# Substitutions in a minibinder against a DUF4174 domain-containing protein

The target is a DUF4174 domain-containing protein from Planctomycetota, possibly one domain of it: MLTSLTLLLLMDPSVGVQSQQVAANLPTHFTSYTLAYREAQRSKKPLLVVLNPGEESSEVPVHLEDVRKTQQRRKLLERFVVVEIDTSTSHGQTVHKLFENKPLPHVAVIEREQQWQVFRTSRKLQGEDWNKILQTFQNGDRTASLNLDVQLQCPT

The starting design is an 89-residue minibinder: MSEEEERRREIERRLERLREELRKLQEKDPDVVFLLTRDGDGYSLSYWYTYPDGEVVVSSSNIKNEEDIEKAEREVKEFIEEVEEELSQ

Modelled complex:
């Protein structure tokens, strides 16, 4: 009995947001949407949002470590504030609602000028798709746009 | 320019004004965050405030027409008043 409430108090340093902010100083990778959004605003960078299913889901999450496997994508990712959201958490459920409960995993880009979400997809993404997304939005311009379906255009 | 394109641009301009009001509120309290989303023919405005006791309030609007944007303008005004009331305590 003393384990449940006591463990929560001991495991929660009462300022979890600050702990996440400290961890995010490593390559601008956040787990708090609030902190990532503020950092993107402060640094005038586009925000890359990755909404992942929880471990109990049969859905395959986006693995950011795989996105980072090439030097090109690591360099491109430096242009972004990156946040990875576990939608099985209370915070993640709130963030998923902000993104209209789109199918998971869900990827969005918020531009740096007016902070419009200018791109989002629940489509499964391959390495080439990631290259296109990061290249297209790296400057954070409001007018940047991407149609992933261009590669599916029928040859004639 | 089509009439539909002009209506969409007007909705976008009004939403950007609401974003600016939320940005000004965020200058007073960094716990205010917001999101503007464009998807197809529709727009969404969501905003979030974390109270000192840790409670989070989230609001979201699906905006496709004049009635929707007028409602969003009223809701943002009410949200700003609530946050400013909390700050005055």
């Amino acid at each position: 009995m003393l384990t449940s409430l006591t463990l929560l108090l001991l495991m929660d340093p009462s300022v979890g947001v600050q702990s996440q902010q400290v961890a995010a100083n490593l390559p601008t990778h956040f787990t708090s949407y609030t902190l990532a959004y503020r950092e993107a605003q402060r640094s005038k960078k586009p925000l890359l949002v990755v909404l992942n299913p929880g471990e109990e889901s049969s859905e395959v999450p986006v693995h950011l470590e795989d996105v980072r496997k090439t030097q090109q994508r690591r360099k491109l990712l430096e242009r972004f504030v990156v946040v990875e959201i576990d939608t099985s958490t209370s915070h993640g459920q709130t963030v998923h609602k902000l993104f209209e409960n789109k199918p998971l995993p869900h990827v969005a880009v918020i531009e740096r000028e007016q902070q419009w979400q200018v791109f989002r997809t629940s489509r499964k993404l391959q390495g080439e798709d990631w290259n296109k997304i990061l290249q297209t939005f790296q400057n954070g311009d409001r007018t940047a746009s991407l149609n992933l379906d261009v590669q599916l255009q029928c040859p004639t | 320019m089509s009439e539909e394109e002009e209506r969409r641009r007007e909705i976008e301009r009004r939403l950007e004004r609401l974003r600016e009001e939320l940005r000004k509120l965020q200058e007073k309290d960094p716990d205010v965050v917001f999101l503007l989303t464009r998807d197809g023919d529709g727009y969404s405005l969501s905003y979030w405030y974390t109270y000192p006791d840790g409670e989070v309030v989230v609001s979201s609007s699906n905006i496709k027409n004049e009635e929707d944007i007028e409602k969003a303008e009223r809701e943002v005004k009410e949200f700003i008043e609530e946050v400013e009331e909390e700050l005055s305590q």

The site combines a target strand carrying Trp116 and Gln117 with helices bearing Tyr37 and Leu98. The binder's first strand pairs with the backbone of Gln117, its first helix lies against Trp116, and its second strand reaches Leu98. All structures and outcomes described here are computed, and none comes from a binding measurement.

## L15Y

Binder Leu15, in the first helix, rests against target Trp116. With tyrosine there, the modelled interaction gets weaker, and the starting design stays. Tyr15 still meets Trp116, but contacts elsewhere with target Gln114 and Gln117 are lost, suggesting that the larger ring displaces its neighbours.

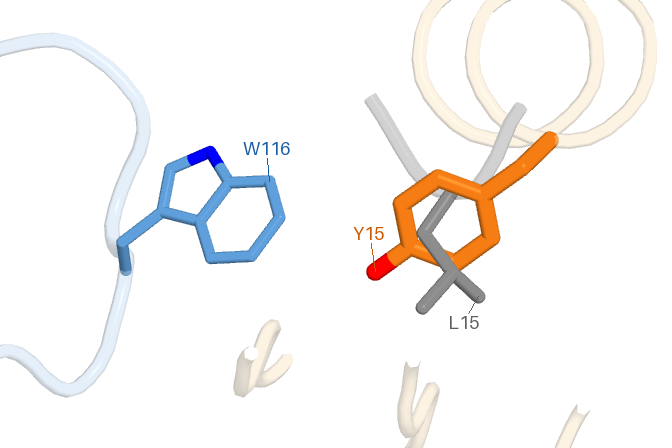
L15Y beside target Trp116, with the old side chain gray, the new one orange and the target blue. Each close-up shows one of several predicted models, with close polar atoms joined by dashes; some don't hold up in repeat predictions, and the text doesn't count them.

## V32I

Binder Val32 sits in a loop without consistent target contact. Isoleucine makes the modelled interaction much stronger and is carried forward. Ile32 only grazes target Thr34, but the binder shifts and its Trp48 gains contact with target Lys97. Repositioning may therefore matter more than the added methyl group's own contact.

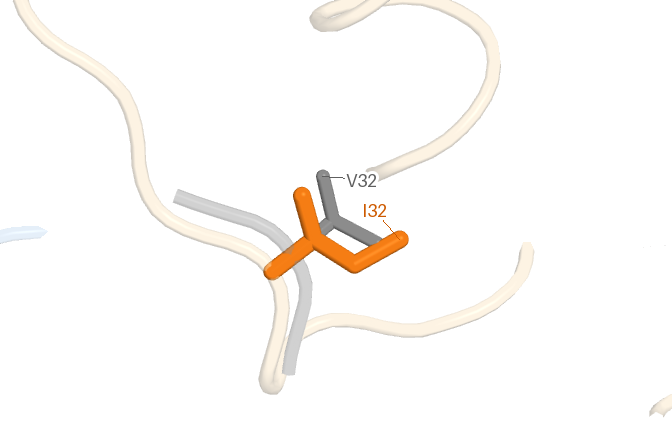
V32I, with the previous binder superimposed on the new pose and no target residue near enough to draw.

## R19Y + Q26M

In the binder's first helix, Arg19 hydrogen-bonds to target Gln114, while Gln26 touches target Thr34 and hydrogen-bonds to target Arg38. The modelled interaction becomes much weaker, and the mutant is dropped. Tyr19 bonds to target Tyr37 instead, and Met26 merely lies against target Arg38. Lost hydrogen bonds are a plausible cause, though neither substitution is isolated.

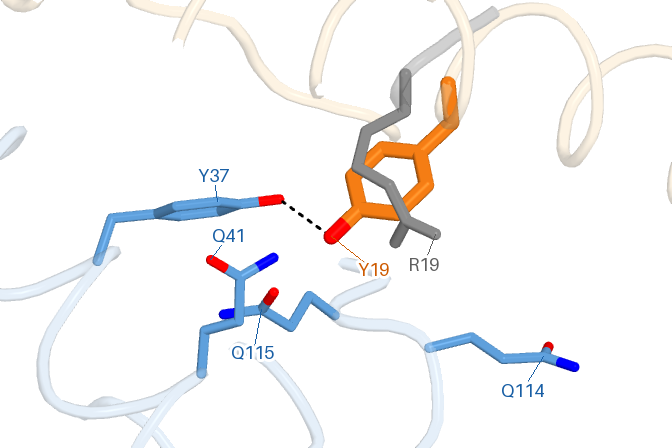
R19Y with target Tyr37, Gln41, Gln114 and Gln115.

## R23S + P30G

Binder Arg23, in the first helix, brushes target Gln41, and loop residue Pro30 brushes target Thr34 and Arg38. This pair weakens the modelled interaction and is not kept. Ser23 remains marginal, Gly30 has no persistent contact, and the binder shifts, losing a backbone hydrogen bond to target Gln117. Glycine's flexibility may loosen the approach to the first strand.

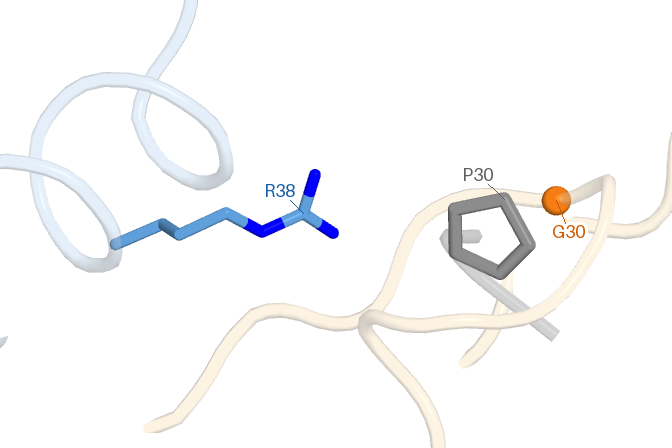
P30G near target Arg38.

## E27D + R38F

Binder Glu27, in the first helix, lightly touches target Arg38. The binder's own Arg38, in the first strand, lies against target Trp116 and bonds to the backbones of target Gln117 and Arg142. The modelled interaction is far weaker, so both original residues stay. Asp27 loses contact, Phe38 scarcely reaches Trp116, and the shifted pose lacks the salt bridge from binder Glu16 to Arg142. Arginine may suit position 38 because it can both pack and donate hydrogen bonds, despite the nearby positive charge.

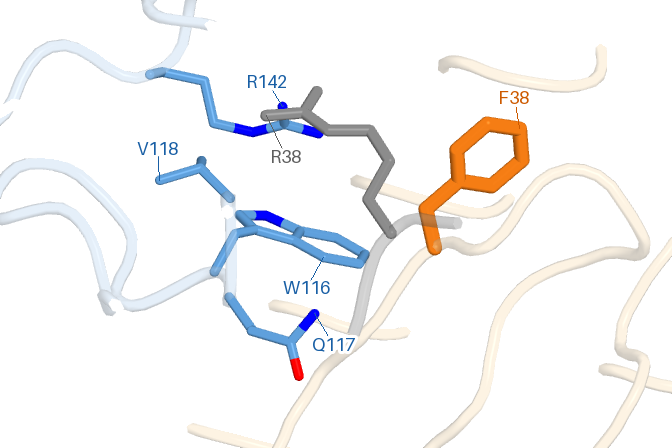
R38F with target Trp116, Gln117, Val118 and Arg142.

## R19H + L36Y

Binder Arg19 bonds to target Gln114, while first-strand Leu36 contacts target Trp116 and pairs with the Gln117 backbone. The mutant is discarded, its modelled interaction being much weaker. Both new residues keep those partners, but the pose moves and binder Glu16 and Gln26 lose contacts. Crowding by tyrosine beside Trp116 is one possible cause.

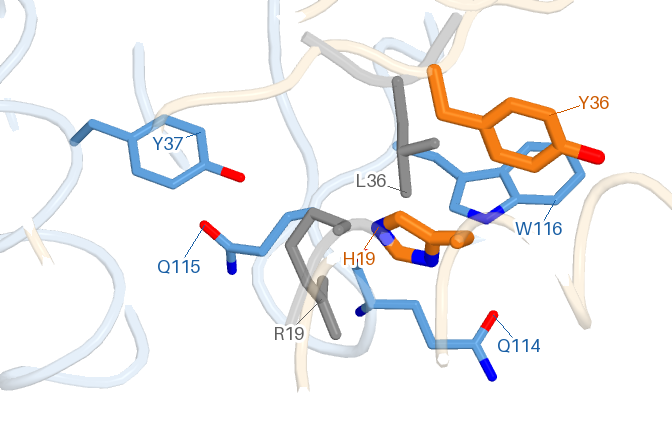
R19H + L36Y with target Tyr37, Gln114, Gln115 and Trp116.

## I32L + S46N

Binder Ile32 skims target Thr34, and Ser46, in the second strand, skims target Leu98. The modelled interaction gets stronger, making this the best design so far. Leu32 has no regular contact, whereas Asn46 hydrogen-bonds to target Glu100 and the Leu98 backbone. The longer amide probably reaches partners that serine cannot, although a contribution from Leu32 is not excluded.

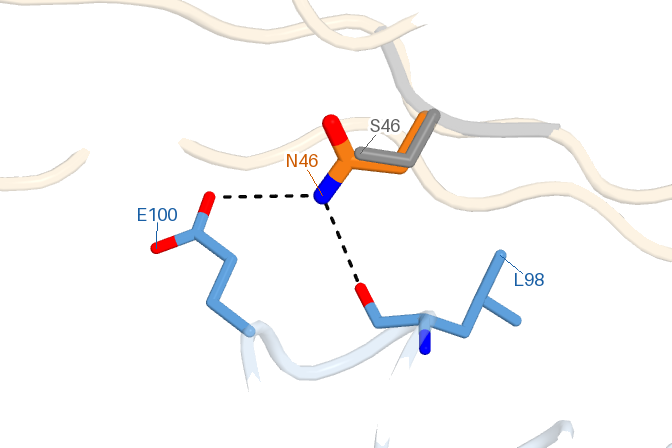
S46N with target Leu98 and Glu100.

## N62H + E81K

Neither binder Asn62, in the third strand, nor Glu81, in the second helix, consistently touches the target. Replacing them greatly weakens the modelled interaction, and neither change is retained. His62 just reaches target Glu100, Lys81 remains out of contact, and binder Gln26 loses a hydrogen bond to target Arg38. These contacts hardly explain so large an effect.

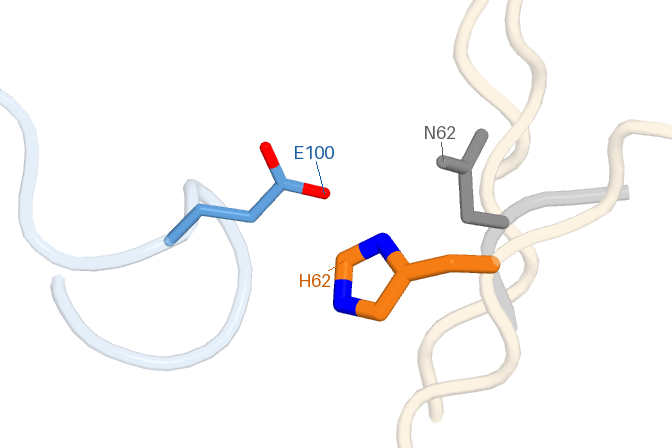
N62H near target Glu100.

## D39W + W48T

Binder Asp39, in the first strand, forms a salt bridge with target Arg120 but lies near the like-charged target Glu100. Second-strand Trp48 rests on target Thr94 and Lys97. The modelled interaction strengthens, and both substitutions are carried forward. Trp39 lies against target Gln117 and Arg120, Thr48 retains Thr94, and binder Arg19 gains bonds to target Tyr37 and Gln115. Either the new packing at 39 or reduced bulk at 48 could be responsible.

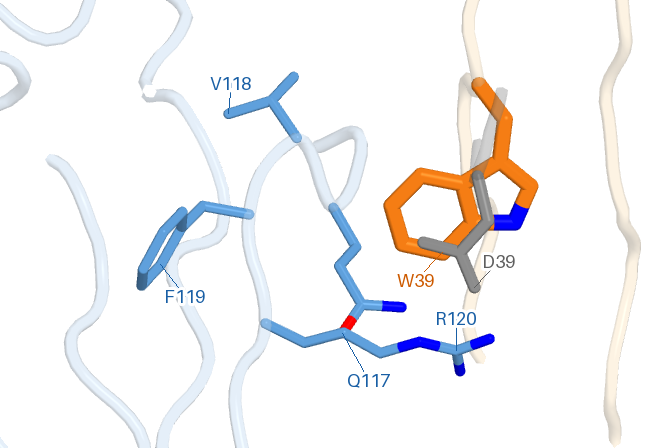
D39W with target Gln117, Val118, Phe119 and Arg120.

## L36F + W39D

Binder Leu36 contacts target Trp116 and the Gln117 backbone, and Trp39 covers target Gln117 and Arg120. A much weaker modelled interaction leaves the best design so far unchanged. Asp39 recovers its salt bridge and Phe36 keeps leucine's partners, but binder Glu12 and Glu16 no longer pack against Trp116. An aromatic ring at 36 may push the first helix away.

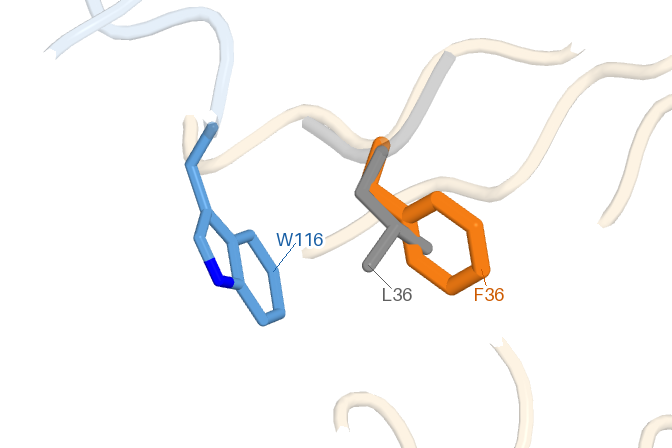
L36F beside target Trp116.

## F34V + Y47E

Binder Phe34, in the first strand, leans on target Tyr37 and makes a backbone hydrogen bond with target Tyr33. Second-strand Tyr47 grazes target Leu98. The modelled interaction weakens sharply, and the pair is rejected. Val34 only brushes Tyr33 and Leu98, while Glu47 stays peripheral. Lost aromatic packing and a new charge near hydrophobic Leu98 could both contribute.

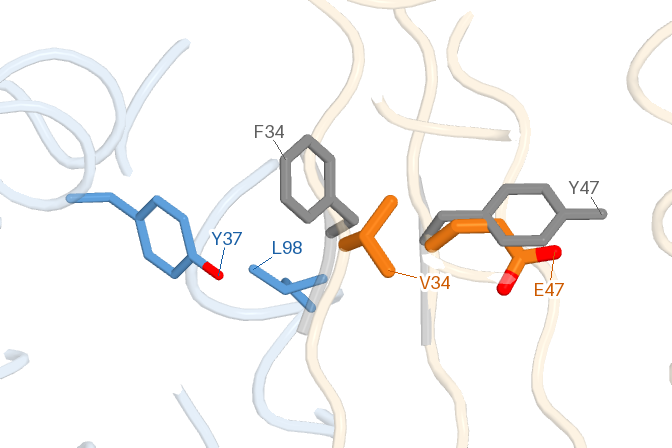
F34V + Y47E with target Tyr37 and Leu98.

## W39D + N62H

Binder Trp39 contacts target Gln117 and Arg120, while Asn62 has no stable partner. The modelled interaction is about the same, and the best design so far stands. Asp39 pairs with Arg120, and His62 brushes target Glu100. Histidine thus appears tolerated, which points to E81K in the earlier loss, albeit on a different background.

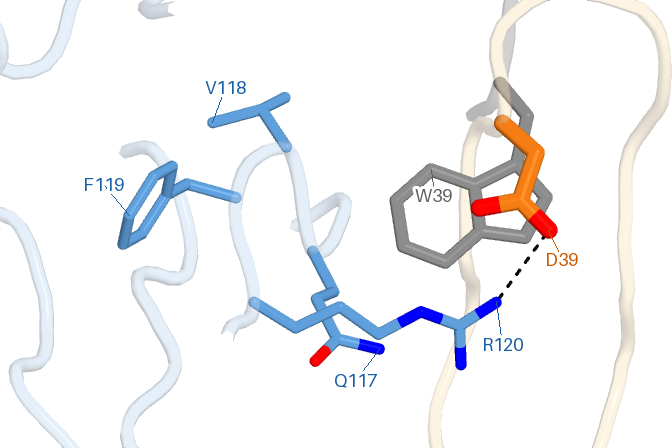
W39D with target Gln117, Val118, Phe119 and Arg120.

## V33W + L35M

In the binder's first strand, Val33 touches target Tyr33 and Leu98, and Leu35 nestles among target Leu98, Phe99, Ile110 and Gln117. The modelled interaction gets far weaker, and the mutant is set aside. Trp33 reaches widely across the target helices, but Met35 loses Ile110, and the binder's first helix loses packing against target Trp116. The bulky indole may lever the binder out of position.

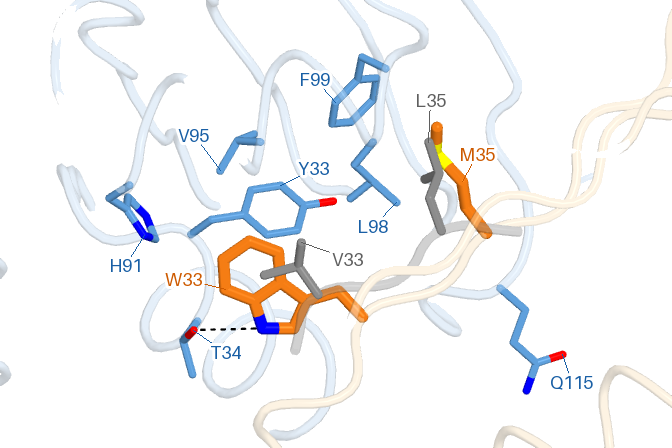
V33W + L35M with target residues including Tyr33, Thr34, Leu98 and Phe99.

## W39D

Binder Trp39, lying against target Gln117 and Arg120, is here replaced alone. The modelled interaction is essentially unchanged, and tryptophan stays. Asp39 hydrogen-bonds to Gln117 and forms a salt bridge with Arg120, apparently compensating for the lost packing. By inference, W48T drives the gain of D39W + W48T, and L36F the loss of L36F + W39D.

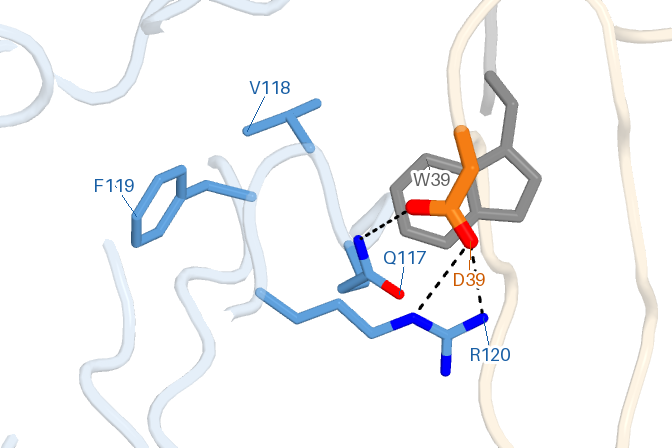
The single substitution W39D with target Gln117, Val118, Phe119 and Arg120.

## R19S + W39L

Binder Arg19 bonds to target Tyr37 and the backbones of Gln114 and Gln115, while Trp39 meets target Gln117 and Arg120. The modelled interaction holds roughly level, and the mutant is not adopted. Ser19 has no lasting contact, and Leu39 settles against target Val118, Phe119 and Arg120. Either the Arg19 bonds are dispensable or leucine offsets their loss.

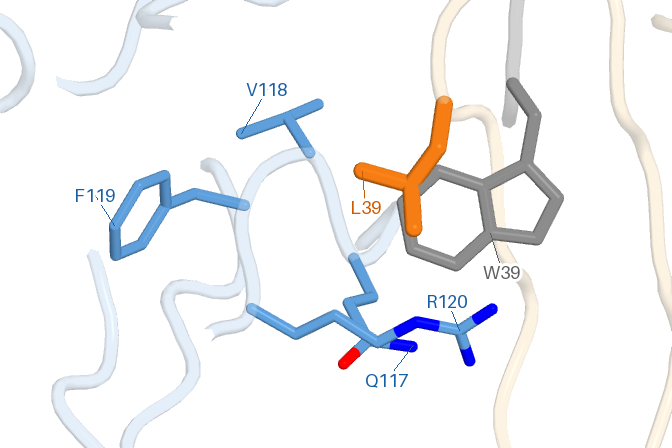
W39L with target Gln117, Val118, Phe119 and Arg120.

## V32L + D39W + S46N + W48T

The best design overall has a confidently predicted interface and a much stronger modelled interaction than the start. Its sequence is: MSEEEERRREIERRLERLREELRKLQEKDPDLVFLLTRWGDGYSLNYTYTYPDGEVVVSSSNIKNEEDIEKAEREVKEFIEEVEEELSQ

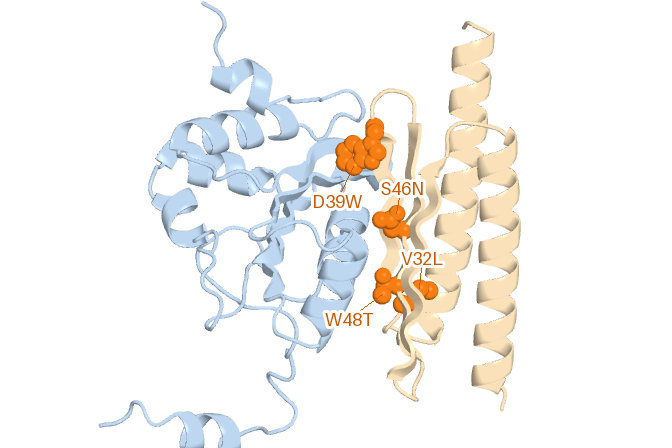
The final complex, with the target pale blue, the binder pale orange and the substituted side chains as orange spheres.

The predictions favor a binder strand that pairs with target Gln117 through Leu36 and Arg38, while binder Glu12, Leu15, Glu16 and Tyr43 help enclose target Trp116. Facing the target helices, they favor compact hydrophobic residues at binder positions 33 and 35, an aromatic at 34, hydrogen-bonding amides at 26 and 46, and probably a small residue such as threonine at 48. At position 32, isoleucine outperforms valine and leucine appears compatible. Position 39 accepts either packing or a salt bridge with target Arg120.

The predictions disfavor aromatic replacements for binder Leu15 and Leu36, beside target Trp116. On the less certain evidence of paired substitutions, they also disfavor tryptophan at binder position 33, phenylalanine at 38, glycine at 30 and lysine at 81. Added contacts appear to be of little use when they come at the cost of strand pairing or packing around Trp116.